# Reshaping a nanobody against a Corynebacterium N-acetyltransferase

The starting design is a 118-residue nanobody (VHH) modelled against the helices and strands of an N-acetyltransferase from Corynebacterium. All structures here are computed, and designs are judged by their predicted interfaces, with no affinity measured.

Target sequence: MTLVDKKNNDVSVSRNEAESRYEITYADAAKPAGFAEYLINDNDRIFYHTEIDDQFGGRGLASILVGEALKDTFPSGQVVVGLCPFVKGHVEKKGYDGAYRDGTKDDMAFIREMKR

Starting nanobody: QVKLEESGGGLVQAGGSLRLSCAASGSINDNYFVGWFRQAPGKEREFVADIYLGFGITYYADSVKGRFTIYRDNYKNTVYLQMNSLKPEDTAVYYCNAQHISSTPGYWGQGTQVTVSS

Predicted complex (target, then binder):
């Protein structure tokens, strides 16, 4: 089954390992419409920033993107860390069958150190 | 798109205090770390402290922990660095920096001189 936005346009979600992010892309588009960034610390997959291009707002893309990112993460056995409000909100509203915890001050410090 | 204006530097005796201000304008938002780096003559620019605007989380270099406090004004895009128990080793040009959480390059202020006499 293809994934569709609220307007029934086809999208796909992929993991870009080189950029450490999940990307949501419309069919035949050259660039992603949005992304969910993560970093790995030991067994934690820390989702720290989610962004949808403003021109595609209101189409449900963030929910699709995060939902697929969590489905992809589940088999790894890693703990999902919801530092990003979109991921935290998604888990609170829709649940997650894998290991999850809220982000902390220490997780933010790790992100800062790794982005330098 | 982000502009930073530092103020509050000056000359102070060892053991004294100063408060630096960094006023941010432009496209700054809650996804930024805002803080301070410093550079003494002939040395590399080094991290001092920053605050993540979205959650108010702060981080300090080991050399300033317990002496410096970074905080923001709740009603203005201004970040303050309270520097207490100043040492001659704190003498440097202090640069405000704003860096988006997902971006590598940041924005820099012009710097403000802090001089701590012994």
């Amino acid at each position: 089954m293809t994934l569709v936005d609220k307007k029934n346009n086809d999208v796909s979600v992929s993991r870009n390992e080189a950029e450490s992010r999940y990307e949501i892309t419309y069919a035949d588009a050259a660039k992603p419409a949005g992304f969910a960034e993560y970093l790995i610390n030991d067994n934690d997959r820390i989702f720290y920033h989610t962004e949808i291009d403003d021109q595609f707002g209101g189409r449900g893309l963030a929910s699709i993107l995060v939902g697929e990112a969590l489905k992809d993460t589940f088999p790894s056995g890693q703990v999902v860390v919801g530092l990003c409000p979109f991921v935290k909100g998604h888990v609170e509203k829709k649940g997650y069958d894998g290991a999850y915890r809220d982000g902390t001050k220490d997780d933010m410090a790790f992100i800062r150190e790794m982005k330098r | 798109q982000v502009k930073l204006e530092e103020s509050g530097g000056g000359l102070v005796q060892a053991g004294g205090s100063l408060r630096l201000s960094c006023a941010a304008s432009g496209s700054i938002n809650d996804n930024y770390f805002v803080g301070w780096f410093r550079q003494a003559p002939g040395k590399e620019r080094e991290f001092v402290a920053d605050i993540y605007l979205g959650f108010g989380i702060t981080y300090y270099a080991d050399s300033v922990k317990g002496r410096f406090t970074i905080y923001r004004d709740n009603y203005k895009n201004t970040v303050y660095l309270q520097m207490n128990s100043l040492k001659p080793e704190d003498t440097a040009v202090y640069y405000c920096n704003a860096q988006h959480i997902s971006s590598t390059p940041g924005y820099w202020g012009q710097g403000t001189q802090v001089t701590v006499s012994s």

Numbering runs sequentially along each chain, without an antibody scheme. Residues belong to the nanobody unless marked as the target's.

CDR1 and CDR2 lie against a target helix carrying Lys105, Met108, Ala109 and Arg112, with Asp50 forming salt bridges to target Arg112 and Arg116. CDR3 reaches across to target Tyr48 and His49, on a strand. Each design is made from the best design so far and compared with it.

## Design 1: p.Phe33Leu/p.Ser102Ala

Phe33 in CDR1 rests against target Met108 and Arg112, and Ser102 in CDR3 against target His49. What happens when one loses its ring and the other its hydroxyl?

Result: The design ranks far lower, with no reliable pose. Either loss could be responsible, and the starting design stays.

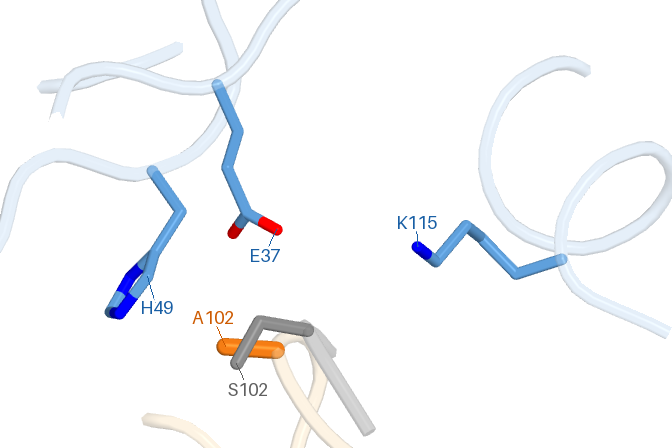
p.Ser102Ala overlaid on the earlier pose near target Glu37, His49 and Lys115, with the old side chain gray, the new one orange and target residues blue. Here and below, any dashes link polar atoms that lie close in one sampled model; the text goes by what most predictions agree on, which may be fewer bonds.

## Design 2: p.Asp50Tyr/p.Ile57Val/p.Tyr59Phe

In CDR2, Asp50 pairs with target Arg112 and Arg116, Ile57 touches target Lys105 and Met108, and Tyr59 covers target Ala109 and Arg112. How does a ring at 50 fare alongside two trimmed side chains?

Result: Computed binding goes down sharply, and the nanobody cannot be placed with confidence. Losing the salt bridges is a plausible cause, though not an isolated one.

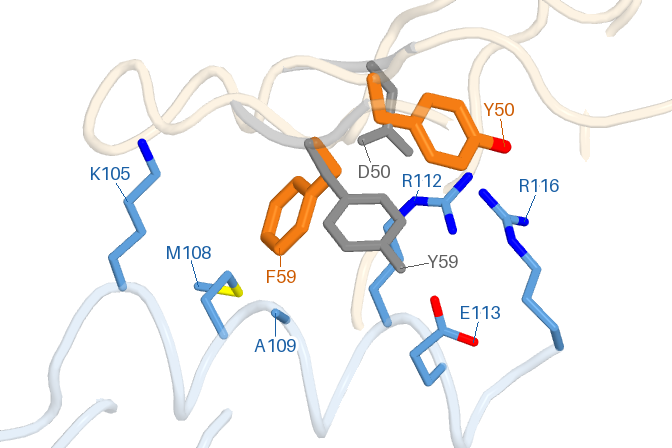
p.Tyr59Phe and p.Asp50Tyr overlaid on the earlier pose near target Ala109, Arg112 and Arg116.

## Design 3: p.Thr58Trp/p.Tyr59Trp

Thr58 only grazes target Lys105, while Tyr59 lies on target Ala109 and Arg112. What do two tryptophans do to this stretch of CDR2?

Result: The modelled interface improves greatly, and both changes are kept. Trp58 still only grazes target Lys105, but Trp59 adds target Met108 to the old contacts. Its broader ring may cover the helix better, although neither change is tested alone.

Elsewhere, Asn97 gains a hydrogen bond to target Arg112, and Gln99 meets target Lys115. Phe47 leaves target Arg112, Ile101 leaves target Met108, and Asp50 loses its bridge to target Arg116.

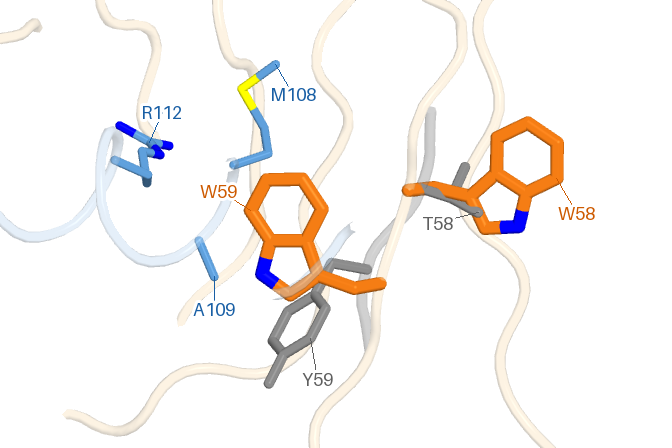
p.Tyr59Trp and p.Thr58Trp near target Met108, Ala109 and Arg112, with the old binder overlaid on the new pose.

## Design 4: p.Asp50Tyr/p.Phe55Tyr/p.Gln99Asp

Asp50 pairs with target Arg112, Phe55 in CDR2 sits against target Leu83, Pro85 and Met108, and Gln99 in CDR3 touches target Lys115. What follows from two new tyrosines and an acid in CDR3?

Result: This is a much poorer predicted binder, without a dependable pose. The acid at 99 may be unable to make up for the one removed at 50.

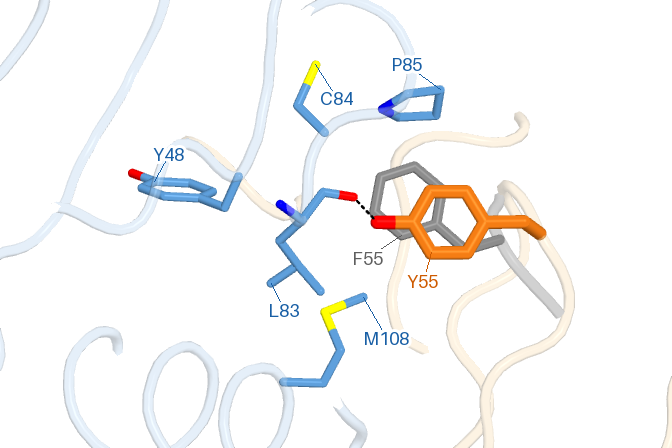
p.Phe55Tyr beside target Leu83, Pro85 and Met108.

## Design 5: p.Tyr52Pro/p.Ile57Arg

Tyr52 leans on target Met108, and Ile57 on target Lys105. How does CDR2 respond to a proline and a positive charge?

Result: The pair is predicted to destabilize the complex severely, leaving its arrangement uncertain. Proline may distort the loop, and arginine may be repelled by the target's lysine.

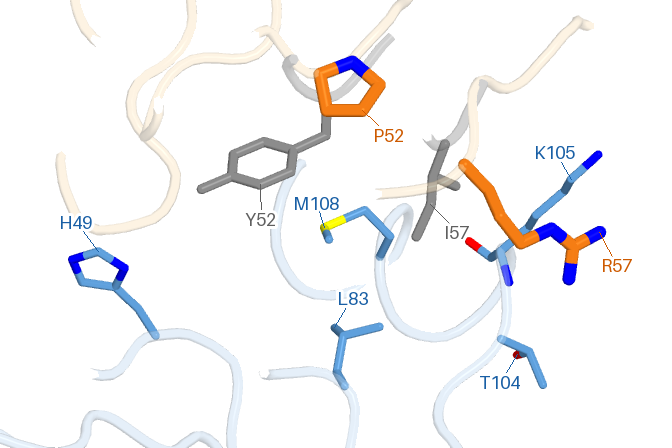
p.Ile57Arg and p.Tyr52Pro overlaid on the earlier pose near target Lys105 and Met108.

## Design 6: p.Asp50Asn/p.Ile101Tyr

Asp50 bridges to target Arg112, and Ile101 in CDR3 nestles against target Tyr48 and His49. What do a neutral amide and a large ring bring?

Result: The modelled interface deteriorates badly, and no trustworthy pose emerges. Asparagine cannot form the salt bridge, and tyrosine may crowd the strand, but their effects cannot be separated.

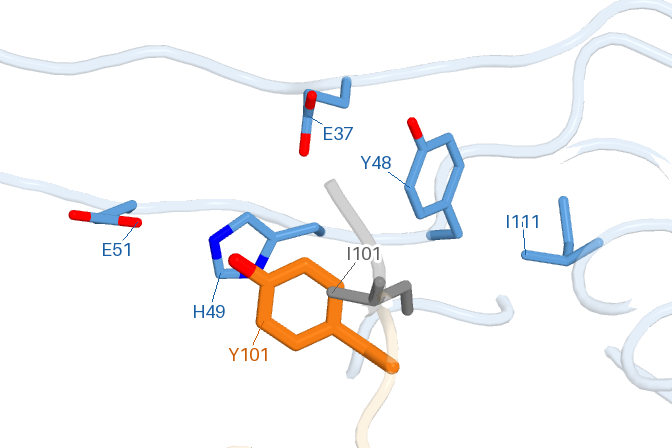
p.Ile101Tyr beside target Tyr48, His49 and Ile111.

## Design 7: p.Phe33Leu

Phe33 still contacts target Met108 and Arg112. What does leucine do here on its own?

Result: Computed binding drops steeply, with no settled placement. Being hydrophobic is apparently not enough, and the phenyl ring's particular fit against methionine and arginine probably matters.

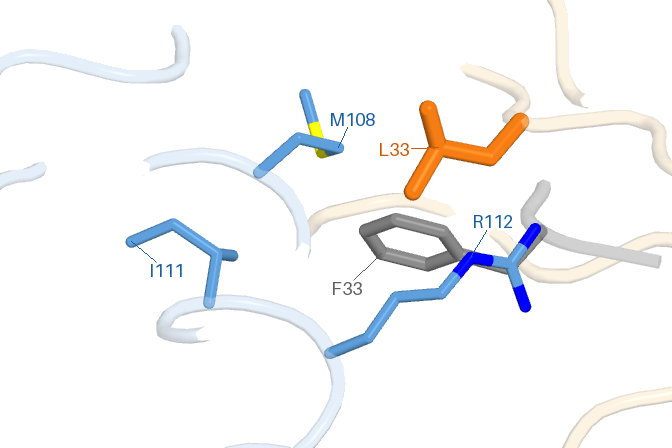
p.Phe33Leu beside target Met108, Ile111 and Arg112.

## Design 8: p.Phe55Leu

Phe55 presses against target Leu83, Pro85 and Met108. How does the same swap play out in CDR2?

Result: The design ranks higher, so Leu55 is carried forward. It only brushes those same residues, so the contacts do not explain the gain. Perhaps a smaller side chain lets the loop settle more easily.

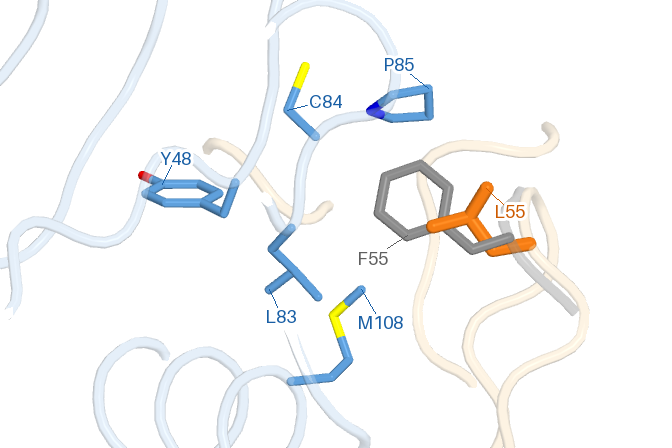
p.Phe55Leu beside target Leu83, Pro85 and Met108.

## Design 9: p.Ile101Ala/p.Ser102His

Ile101 meets target Tyr48 and His49, while Ser102 now hydrogen-bonds to target Glu37. What if the first shrinks and the second grows?

Result: A far poorer predicted binder emerges, its position unresolved. Alanine may leave a gap, and histidine may not fit where the small hydroxyl does.

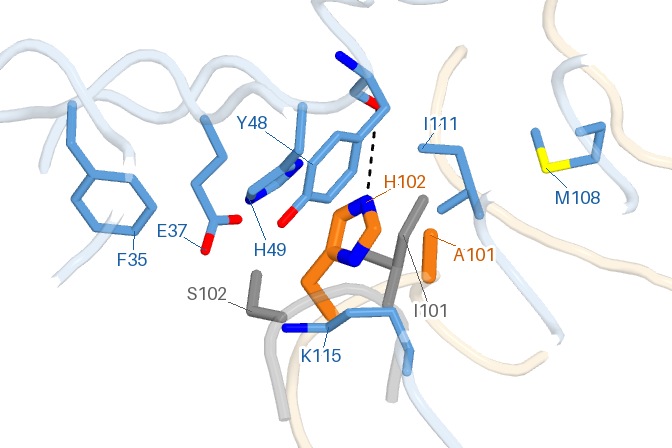
p.Ser102His and p.Ile101Ala beside target Glu37, Tyr48 and His49.

## Design 10: p.Ile101Leu

Ile101 lies against target Tyr48 and His49. Does it matter where its side chain branches?

Result: The design ranks much lower. Leu101 touches the same target residues, so the contacts offer no explanation. Isoleucine's branch next to the backbone may give a closer fit or a steadier loop.

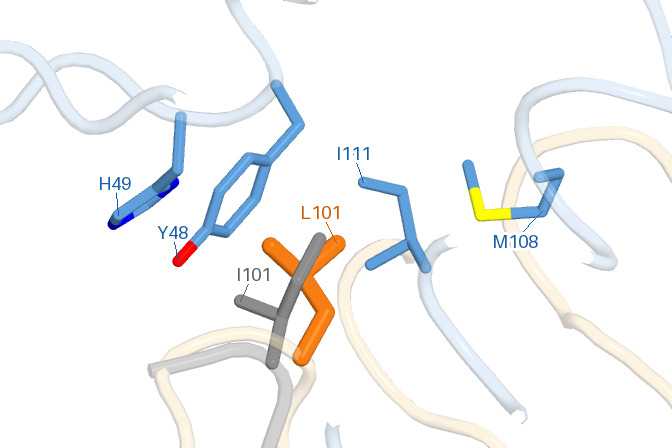
p.Ile101Leu beside target Tyr48, His49, Met108 and Ile111.

## Design 11: p.Ile101Glu

Ile101 presents a nonpolar surface to target Tyr48 and His49. How does an acid fare there?

Result: Computed binding goes down a long way, and the pose becomes unreliable. Glutamate lacks isoleucine's shape and probably pays a further cost for shielding its charge from water.

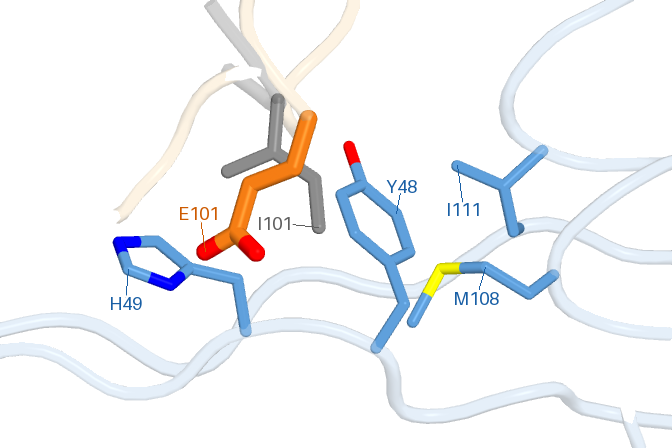
p.Ile101Glu overlaid on the earlier pose near target Tyr48, His49 and Ile111.

## Design 12: p.Phe33Tyr/p.Asp50Gly/p.Ile57Val

Phe33 touches target Met108 and Arg112, Asp50 pairs with that arginine, and Ile57 meets target Lys105. What comes of adding a hydroxyl, removing the acid and shortening the isoleucine?

Result: Together they are predicted to destabilize the complex greatly, and no clear pose remains. Disturbing two partners of target Arg112 at once may be the reason.

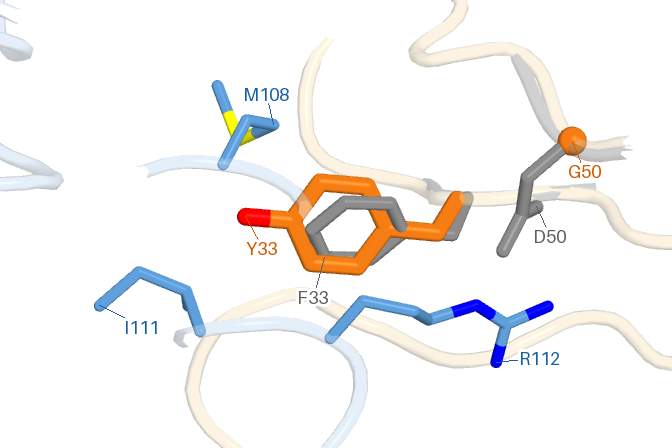
p.Phe33Tyr and p.Asp50Gly overlaid on the earlier pose near target Met108 and Arg112.

## Design 13: p.Asn31Gln/p.Trp59Phe/p.Thr104Asn

Asn31 in CDR1 skims target His49, Trp59 spans target Met108, Ala109 and Arg112, and Thr104 in CDR3 touches target Lys115. What do two different polar side chains and a smaller ring do?

Result: The modelled interface deteriorates markedly, and the pose shifts. Gln31 contacts and hydrogen-bonds to target His49, Phe59 trades target Arg112 for target Lys105, and Asn104 finds no lasting partner. Leu55 gains target Leu83 and Lys88, and Trp58 gains target Lys105.

However, Asp50 loses its packing on target Arg112, Asn97 loses its hydrogen bond there, and framework Phe37 leaves target Arg116. The looser hold on these arginines probably outweighs the new contacts.

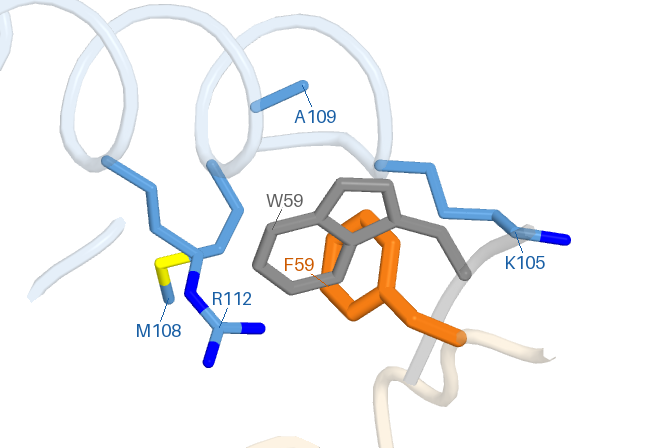
p.Trp59Phe beside target Lys105, Met108, Ala109 and Arg112.

## Design 14: p.Asn31Glu

Asn31 makes only glancing contact with target His49. What does a longer, charged side chain do at this edge?

Result: The design ranks far lower and lacks a credible pose. So light a contact does not explain this, though extra length may be awkward here, and nearby target Glu51 could repel an acid.

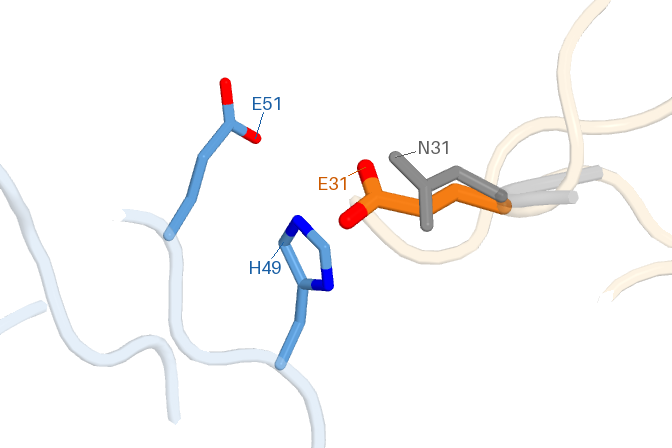
p.Asn31Glu overlaid on the earlier pose near target His49 and Glu51.

## Design 15: p.Phe33Trp/p.Tyr52Phe/p.Leu55Phe

Phe33 and Tyr52 both rest on target Met108, with Phe33 also meeting target Arg112. Leu55 brushes target Leu83, Pro85 and Met108. How does a different set of rings suit this patch?

Result: Computed binding falls heavily, and the placement is doubtful. Phe55 undoes an earlier gain, while Trp33 may be too bulky and Phe52 may miss the hydroxyl.

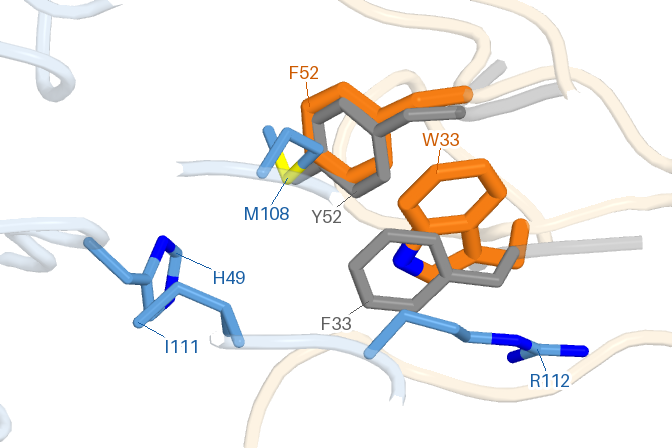
p.Phe33Trp and p.Tyr52Phe beside target Met108, Ile111 and Arg112.

## Design 16: p.Leu55Met/p.Ile101Ala/p.Ser102Thr

Leu55 lightly touches target Leu83, Pro85 and Met108. Ile101 contacts target Tyr48 and His49, and Ser102 bonds to target Glu37. What happens with a flexible chain at 55, a small one at 101 and a branched one at 102?

Result: This is a far poorer predicted binder, with no convincing pose. Threonine keeps a hydroxyl, and earlier designs make the loss of Ile101 the leading suspect.

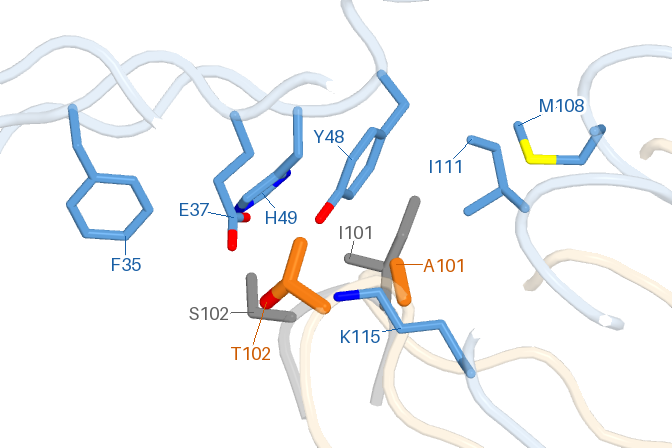
p.Ile101Ala and p.Ser102Thr overlaid on the earlier pose near target Glu37, Tyr48 and His49.

## Design 17: p.Gln99Ala/p.Ser102His/p.Thr104Asp

Gln99 and Thr104 both touch target Lys115, and Ser102 hydrogen-bonds to target Glu37. How does CDR3 fare with these polar positions recast?

Result: The changes are predicted to destabilize the complex strongly, and the pose is left undetermined. Any attraction between Asp104 and the target's lysine seems insufficient to offset the replaced side chains.

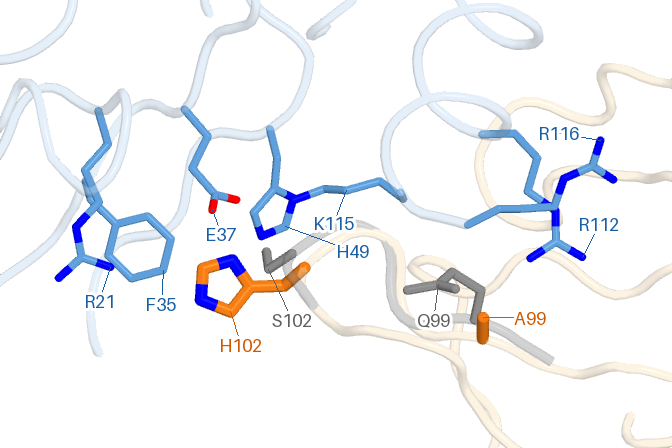
p.Ser102His and p.Gln99Ala beside target Glu37, His49 and Lys115.

## Design 18: p.Asn29Asp/p.Ile57Leu/p.Asn97Asp

Asn29 in CDR1 has no stable target contact, Ile57 touches target Lys105, and Asn97 in CDR3 hydrogen-bonds to target Arg112. What do two acids and a rebranched side chain bring?

Result: Computed binding goes up, and all three changes are kept. Asp97 forms a salt bridge with target Arg112, Leu57 reaches target Met108 as well as Lys105, and Asp29 remains without a steady partner. The added charge pairing and packing are both plausible reasons, though neither is isolated.

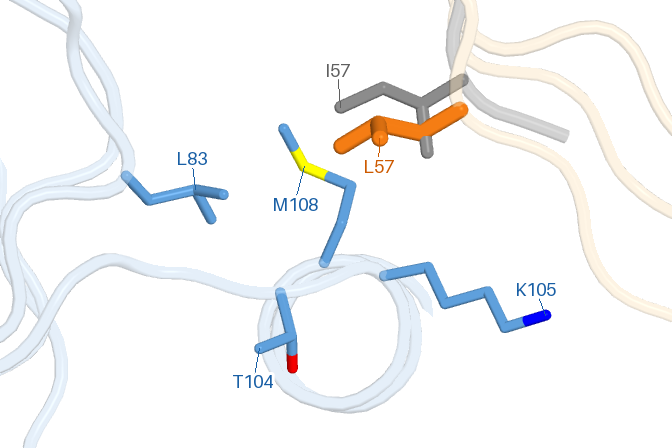
p.Ile57Leu beside target Lys105 and Met108.

## The final design

Design 18 is the best overall. It ranks far higher than the start, and its interface is predicted with confidence. It carries p.Asn29Asp/p.Phe55Leu/p.Ile57Leu/p.Thr58Trp/p.Tyr59Trp/p.Asn97Asp.

Final nanobody: QVKLEESGGGLVQAGGSLRLSCAASGSIDDNYFVGWFRQAPGKEREFVADIYLGLGLWWYADSVKGRFTIYRDNYKNTVYLQMNSLKPEDTAVYYCDAQHISSTPGYWGQGTQVTVSS

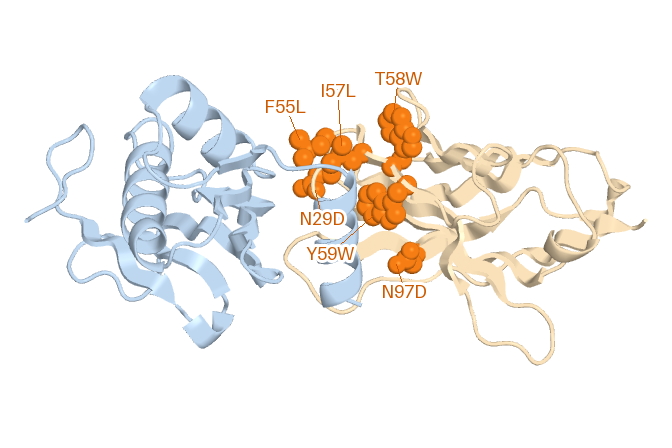
The whole final complex, with the target pale blue, the binder pale orange and side chains that differ from the start as orange spheres.

## What this target wants from a binder

The predictions favor surrounding target Arg112 with acids and rings. Asp50 and Asp97 form salt bridges to it, Gln99 adds a hydrogen bond, and Phe33 and Trp59 lie against it. Neighbouring target Met108 suits aromatic and nonpolar cover from Phe33, Tyr52, Leu57, Trp59 and Ile101. Beside target Pro85, leucine is preferred to phenylalanine at 55.

At the strands, the models favor isoleucine at 101 against target Tyr48 and His49, where even leucine fares much worse. Small, polar Ser102 supplies a hydrogen bond to target Glu37.

The clearest changes to avoid, each tested alone, are leucine at 33, leucine or glutamate at 101, and glutamate at 31. Every design that replaces Asp50, Tyr52, Gln99 or Ser102 also ranks far lower, but always with other changes present, so the case for keeping those residues is less direct.